Side-chain replacements in a nanobody directed at a Spirosoma arboris DUF4248 protein

A protein surface that mixes exposed hydrophobic side chains with charged ones poses a double problem: a binder has to cover the nonpolar patches without stranding polar groups away from water. The DUF4248 domain-containing protein of Spirosoma arboris presents such a surface, formed by helices and loops, and the binder here is a nanobody. All structures and binding effects described are computed, and none has been measured.

Target sequence: MALYKYRACFMTDIAKRAGYNDVTLFQCCLTPDDWIEMIKLGWVPYRKKMNPPVVQYLMDKFVPGYDH

Starting nanobody: QVQLVESGGGLVQAGGSLRLSCAASGSTFSIFFMGWYRQAPGKQRDFLAVIVNNGYTVYADSVKGRFTISRDNAKNTAYLQMNSLKVEDTAVYYCAAFTYGPYIEDYWGQGTQVTVSS

The predicted pose of the binder on its target:
């Protein structure tokens, strides 16, 4: 059974937690390999919230030690 | 900036095959991820497959092994080969093009109807 530390949320939520006021600036930090990995984990364009596996990937990489 | 036109939909018997095409115009095709989605009446749009500009592919579990996405950058066209079709595959099928990076943009075609009869 897969257990994820984070619930579904928006890219803007992750950007804010990483210290960005502008989600576009945060997205500049994502490499093509990051986008491919996100797609593998279930990210799709047009989806309002990212599923927990995608959120966990981004939080683990860009917001290590997030408490809440 | 990008216009997408789907074709190849129609009526097919269960167990049959169809090949959908998505012709792109207006921008450099090679910078886009290309995807296929579908929407049955009263349901949310479902992800089916995506092909990255380097050729890597991802499939939804429900279609893995039956559907194959491909692209021909010289023809600015993406394809969805659908085999072993089932009645539950009946939907409007949409082609999408999207970018990655600081400005995520997505473009959608008008959709093509696929109807699978038993």

Residues are numbered sequentially along each chain, not by an antibody scheme. All replacements are in the nanobody, mostly in its binding loops, CDR1 to CDR3. Each mutant is made from and compared with the reference, the best design so far. The first reference is the starting nanobody, which the model cannot place reliably on the target.

Phe33→Leu in CDR1 with Phe98→Tyr in CDR3 is expected to reduce affinity. One replacement removes an aromatic ring and the other adds a hydroxyl to one. Neither mutant nor reference has a dependable binding geometry, so contacts cannot explain the result.

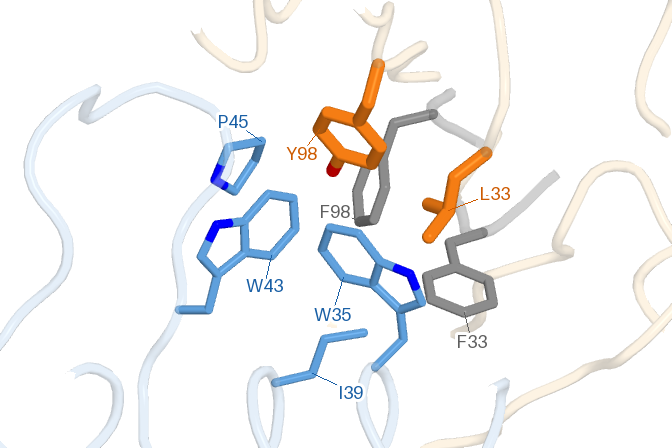
Phe33→Leu and Phe98→Tyr near target Trp35, Ile39, Trp43 and Pro45, with old side chains in gray, new ones in orange and target residues in blue. The close-ups each come from a single predicted structure, whose polar contacts are dashed; the discussion ignores those that don't recur across predictions.

Val50→Arg in CDR2 gives a predicted loss. A compact hydrocarbon side chain becomes a long cation, which is costly to remove from water. That cost may contribute, although the placement of the nanobody remains uncertain.

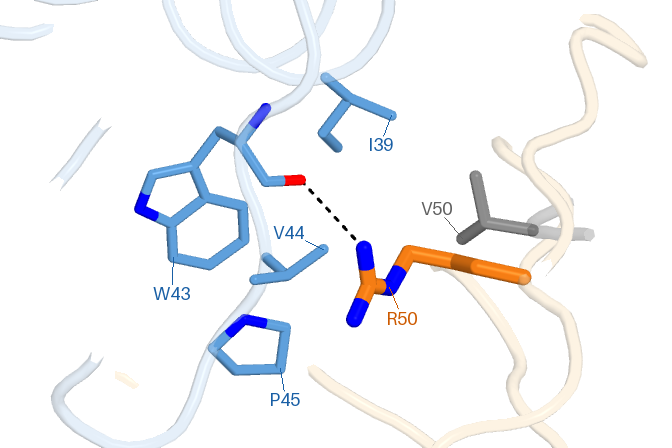
Val50→Arg with target Ile39, Trp43, Val44 and Pro45.

The mutant combining Val52→Phe in CDR2 and Pro102→Met in CDR3 is inferior by the score. It adds hydrophobic bulk and releases the backbone restraint of proline, yet no reliable complex emerges, and the two effects cannot be separated.

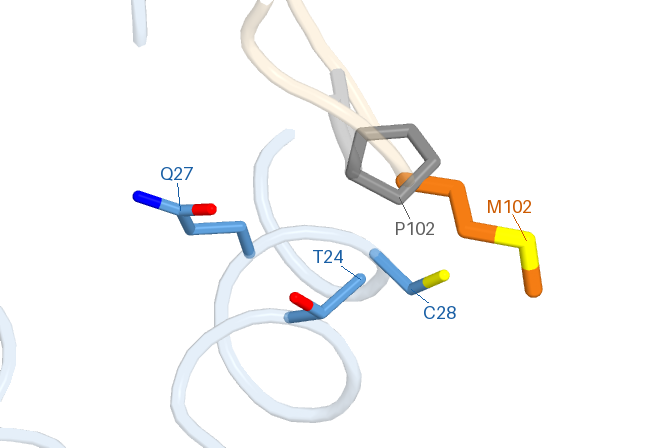
Pro102→Met with target Thr24, Gln27 and Cys28.

Val58→Arg in CDR2 leaves predicted affinity about unchanged. The same substitution thus costs less here than at position 50, perhaps because this position is more exposed. With the binding mode unresolved, this says little about what a docked nanobody would tolerate, and the replacement is not kept.

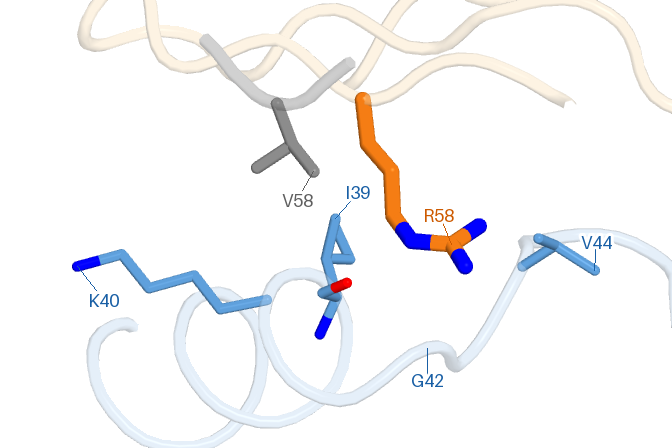
Val58→Arg with target Ile39, Lys40, Gly42 and Val44.

With Val52→Ile and Phe98→Leu, the nanobody is less likely to bind, by the model. Both positions stay nonpolar, but the first grows by a carbon and the second loses its flat ring. There are no trustworthy contacts to show which matters.

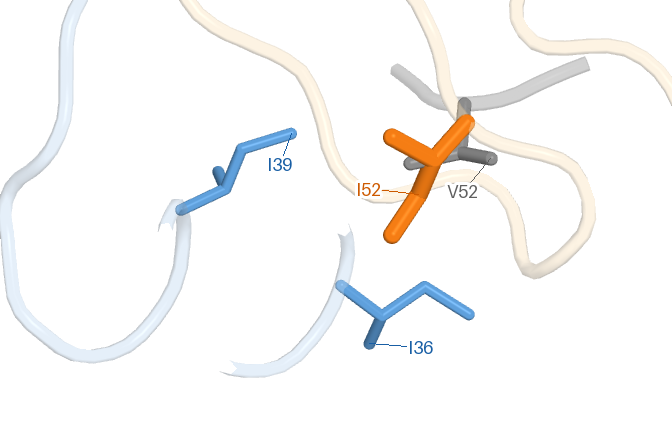
Val52→Ile with target Ile36 and Ile39.

Phe33→Tyr together with Tyr103→Gly in CDR3 produces a predicted loss. Glycine removes an entire side chain and loosens the loop, while tyrosine makes position 33 more polar. Either could be responsible, and the complex is still poorly defined.

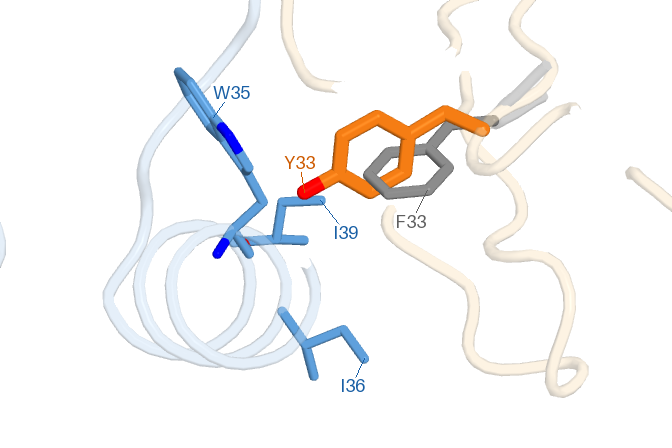
Phe33→Tyr with target Trp35, Ile36 and Ile39.

Tyr56→Trp in CDR2 is about level with the reference by the score. A larger aromatic surface at this position does not settle the nanobody onto the target, and the starting design stays in place.

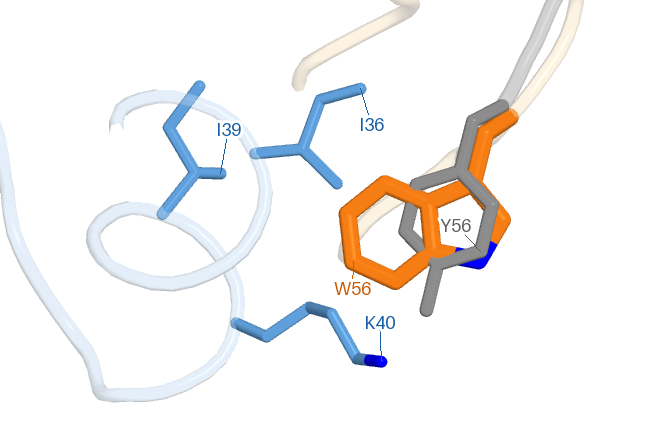
Tyr56→Trp with target Ile36, Ile39 and Lys40.

Tyr56→Leu with Ile104→Met in CDR3 is expected to have little effect on affinity. The orientation is again uncertain. Unless the two replacements offset each other, the starting design gets little from an aromatic ring at position 56.

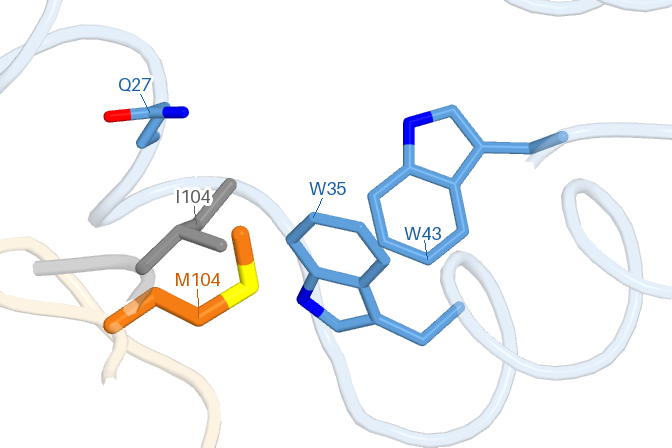
Ile104→Met with target Gln27, Trp35 and Trp43.

The pair Phe33→Lys and Val58→Asn is expected to reduce affinity. Two nonpolar side chains give way to a charge and an amide. Loss of hydrophobic surface is a plausible cause, but no reliable structure supports it.

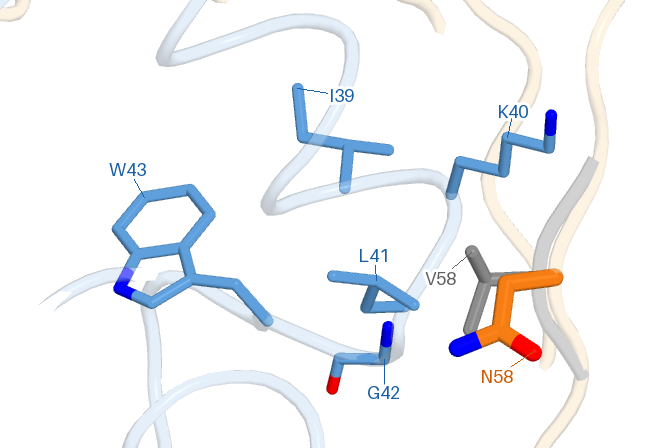
Val58→Asn with target Ile39, Lys40, Leu41, Gly42 and Trp43, the old binder being laid onto the new pose.

Val52→Tyr with Asp106→His in CDR3 is inferior by the score. All the larger residues tried at position 52 have now appeared in weaker-ranked mutants, which may indicate limited room. Each had a companion replacement, however, and none gave a well-defined complex.

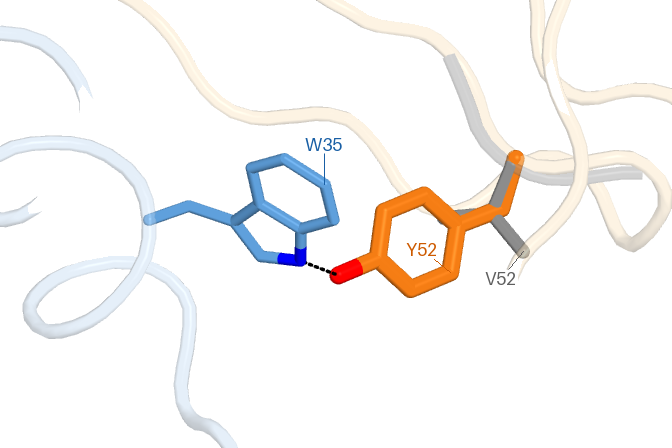
Val52→Tyr with target Trp35, the old binder being laid onto the new pose.

For Phe98→Trp with Pro102→Ala, the model finds binding about as likely as before. A larger ring and a more flexible CDR3 seem to be tolerated together, though they bring no clear docking arrangement. The starting nanobody remains the reference.

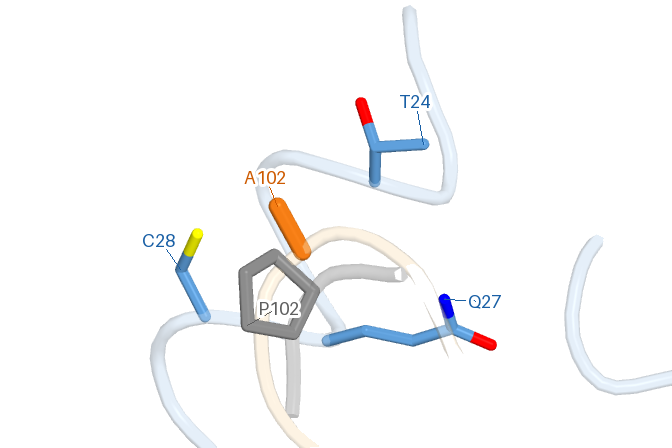
Pro102→Ala with target Thr24, Gln27 and Cys28.

Tyr56→Glu with Tyr100→Trp in CDR3 is expected to enhance affinity. The nanobody now takes up a credible position. Trp100 lies against target Pro32 and Trp35, whose rings suit the broad face of an indole. Glu56 touches target Ile36 but also brings its negative charge near target Asp33, which would ordinarily be unfavorable. The tryptophan is the easier replacement to rationalize, although neither is tested alone. This mutant becomes the reference.

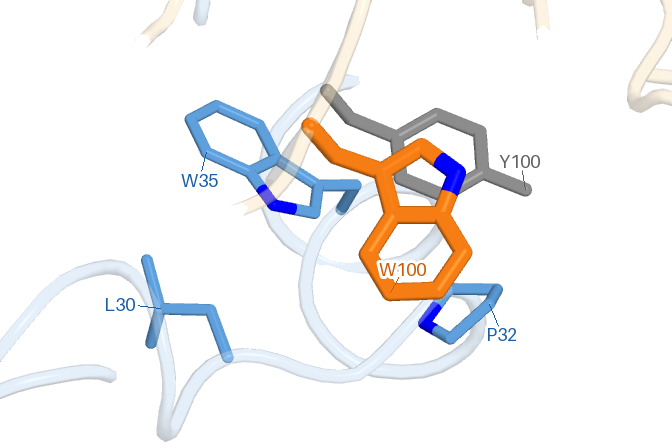
Tyr100→Trp with target Leu30, Pro32 and Trp35.

Val58→Asp with Ile104→Tyr causes a large predicted loss. In the reference, Val58 rests on target Ile39 and Lys40, and Ile104 fits against target Gln27, Trp35 and Trp43. In the mutant, the defined binding mode disappears. A carboxylate is a poor partner for isoleucine, even with a lysine nearby, and tyrosine may be too long for the space by the two tryptophans. Either mismatch could account for the result.

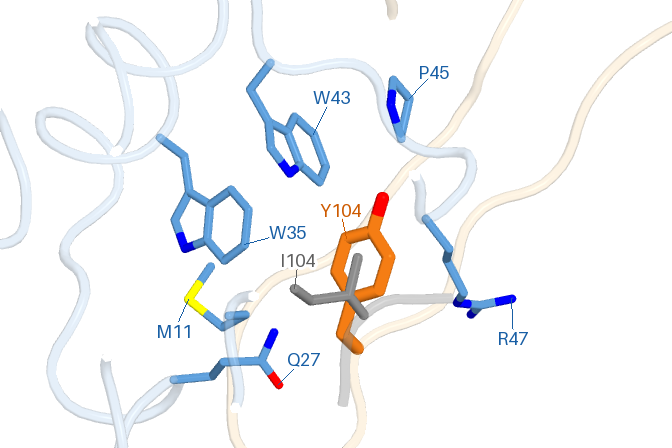
Ile104→Tyr with target Met11, Gln27, Trp35, Trp43, Pro45 and Arg47.

Trp100→Leu with Tyr103→Gln makes binding less likely, by the model. Leu100 still reaches target Trp35 but no longer covers Pro32. Gln103 only grazes target Thr24 and Gln27, whereas the tyrosine sat against Thr24. Elsewhere in CDR3, Phe98 loses target Trp43 and Pro102 loses target Thr24. This suggests that one or both rings help to seat the whole loop, and both are retained.

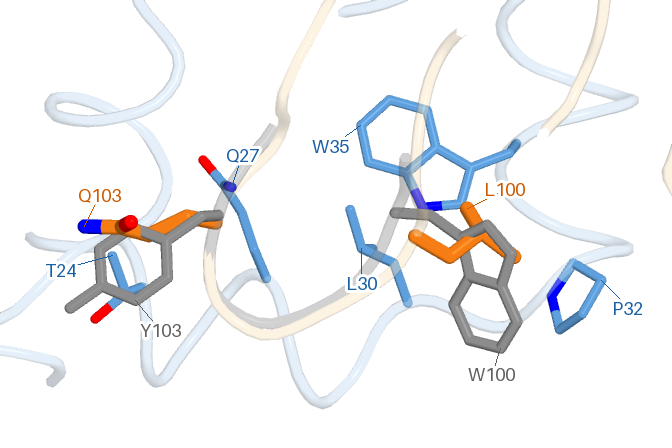
Trp100→Leu and Tyr103→Gln with target Thr24, Gln27, Leu30, Pro32 and Trp35.

Val52→Asp with Pro102→Lys yields a predicted gain. Asp52 touches target Ile36, as valine did. Lys102, like proline, lies against target Thr24 and Cys28 and has a backbone hydrogen bond to target Gln27. The new contacts are elsewhere: nanobody Phe33 and Val58 both reach target Ile36. A small adjustment in how the nanobody sits may explain the gain, since the replaced residues' own contacts do not. Both replacements pass into the new reference.

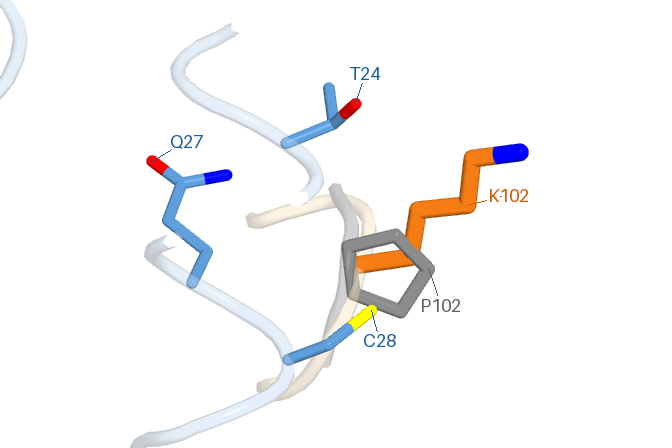
Pro102→Lys with target Thr24, Gln27 and Cys28.

Phe98→Val is expected to reduce affinity sharply. The phenyl ring spans target Ile39 and Trp43 in the reference, and with valine the model no longer finds a reliable complex. Because the replacement stands alone, the effect belongs to this position. Valine is probably too short to fill the space, so hydrophobicity alone seems insufficient. The earlier neutral result with tryptophan and loss with leucine fit this reading, though both came in pairs.

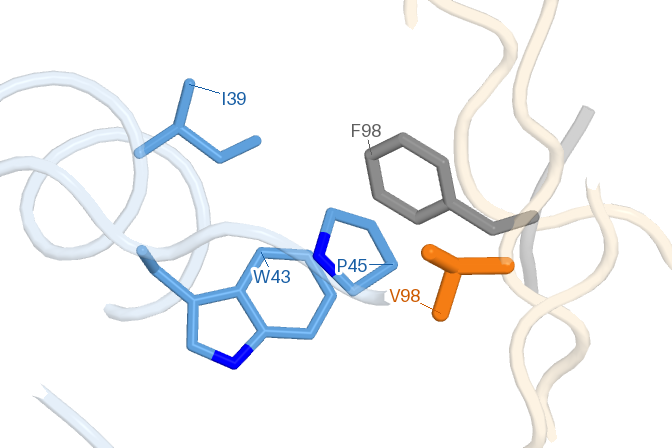
Phe98→Val with target Ile39, Trp43 and Pro45.

The mutant with Val58→Ala and Lys102→Pro is far inferior by the score. Ala58 keeps target Lys40 but falls short of Ile36 and Ile39. Pro102 still meets target Thr24 and Cys28, without the backbone hydrogen bond to Gln27. Nanobody Phe47 gains contact with target Lys40, but Phe33 loses target Ile39, and both the packing of Tyr37 and the backbone hydrogen bond of Arg45 to target Tyr46 disappear. Proline supported the Gln27 bond in an earlier reference, so the smaller residue at position 58 may be shifting the interface. The pair does not establish this, and neither replacement is kept.

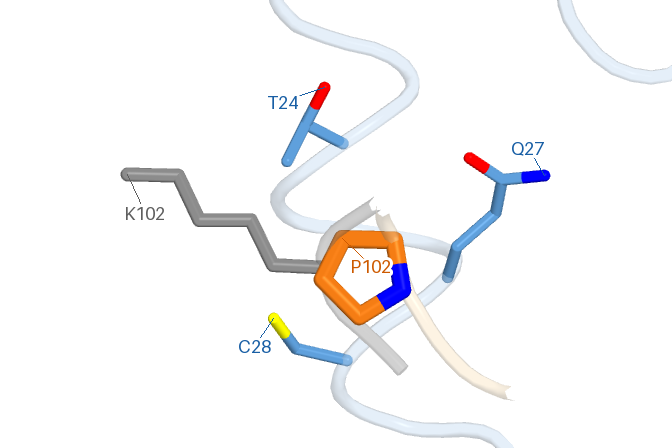
Lys102→Pro with target Thr24, Gln27 and Cys28.

Phe32→Leu in CDR1 is expected to enhance affinity. Neither side chain makes a persistent contact with the target, so the interface offers no direct explanation. An effect on the shape of CDR1, and hence on the neighboring Phe33, is possible. The replacement is carried forward.

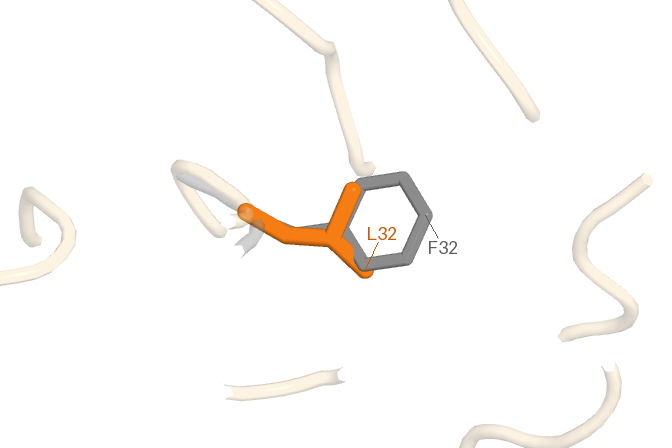
Phe32→Leu, with no target residue close enough to be drawn.

This mutant is the best design overall, carrying Phe32→Leu, Val52→Asp, Tyr56→Glu, Tyr100→Trp and Pro102→Lys. It is far superior to the starting nanobody by the score, and its interface is predicted with moderate confidence.

Final nanobody: QVQLVESGGGLVQAGGSLRLSCAASGSTFSILFMGWYRQAPGKQRDFLAVIDNNGETVYADSVKGRFTISRDNAKNTAYLQMNSLKVEDTAVYYCAAFTWGKYIEDYWGQGTQVTVSS

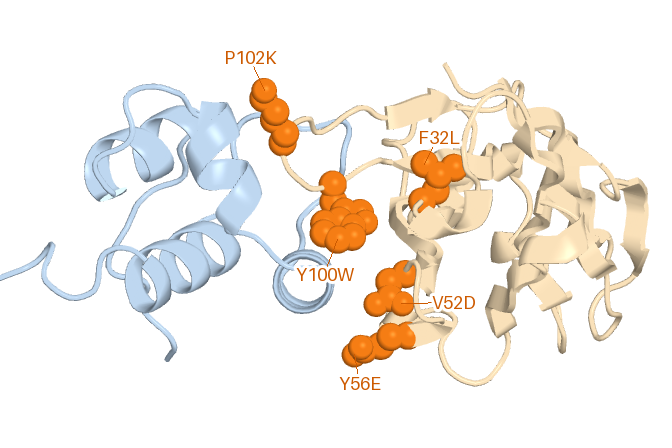
The whole final complex, with the target in pale blue, the binder in pale orange and side chains that differ from the start as orange spheres.

The predictions favor a binder that covers the target's hydrophobic patch of Pro32, Trp35, Ile36, Ile39 and Trp43 with closely fitting nonpolar side chains. The clearest requirement is a large ring at nanobody position 98, against target Ile39 and Trp43. Paired replacements also support tryptophan at 100 over target Pro32 and Trp35, valine at 58 against target Ile36, Ile39 and Lys40, and isoleucine at 104 beside target Gln27 and Trp35. Nanobody Phe33 spans much of the patch, with Phe47 and Val50 joining it on target Ile39.

At one edge, nanobody Lys102 and Tyr103 cover target Thr24, and the former keeps the backbone hydrogen bond to target Gln27. At the other, framework Tyr37, Arg45 and Trp108, with CDR3 Asp106, engage target Pro45 and Tyr46. Leucine is favored over phenylalanine at position 32, away from the contact surface. Acidic residues are accepted at 52 and 56, but both end up near target Asp33, so their charge is not shown to be a benefit. The predictions argue against a small side chain at 98 and arginine at 50. Less firmly, because these came in pairs, they disfavor alanine or aspartate at 58, tyrosine at 104, and removal of the rings at 33, 100 and 103.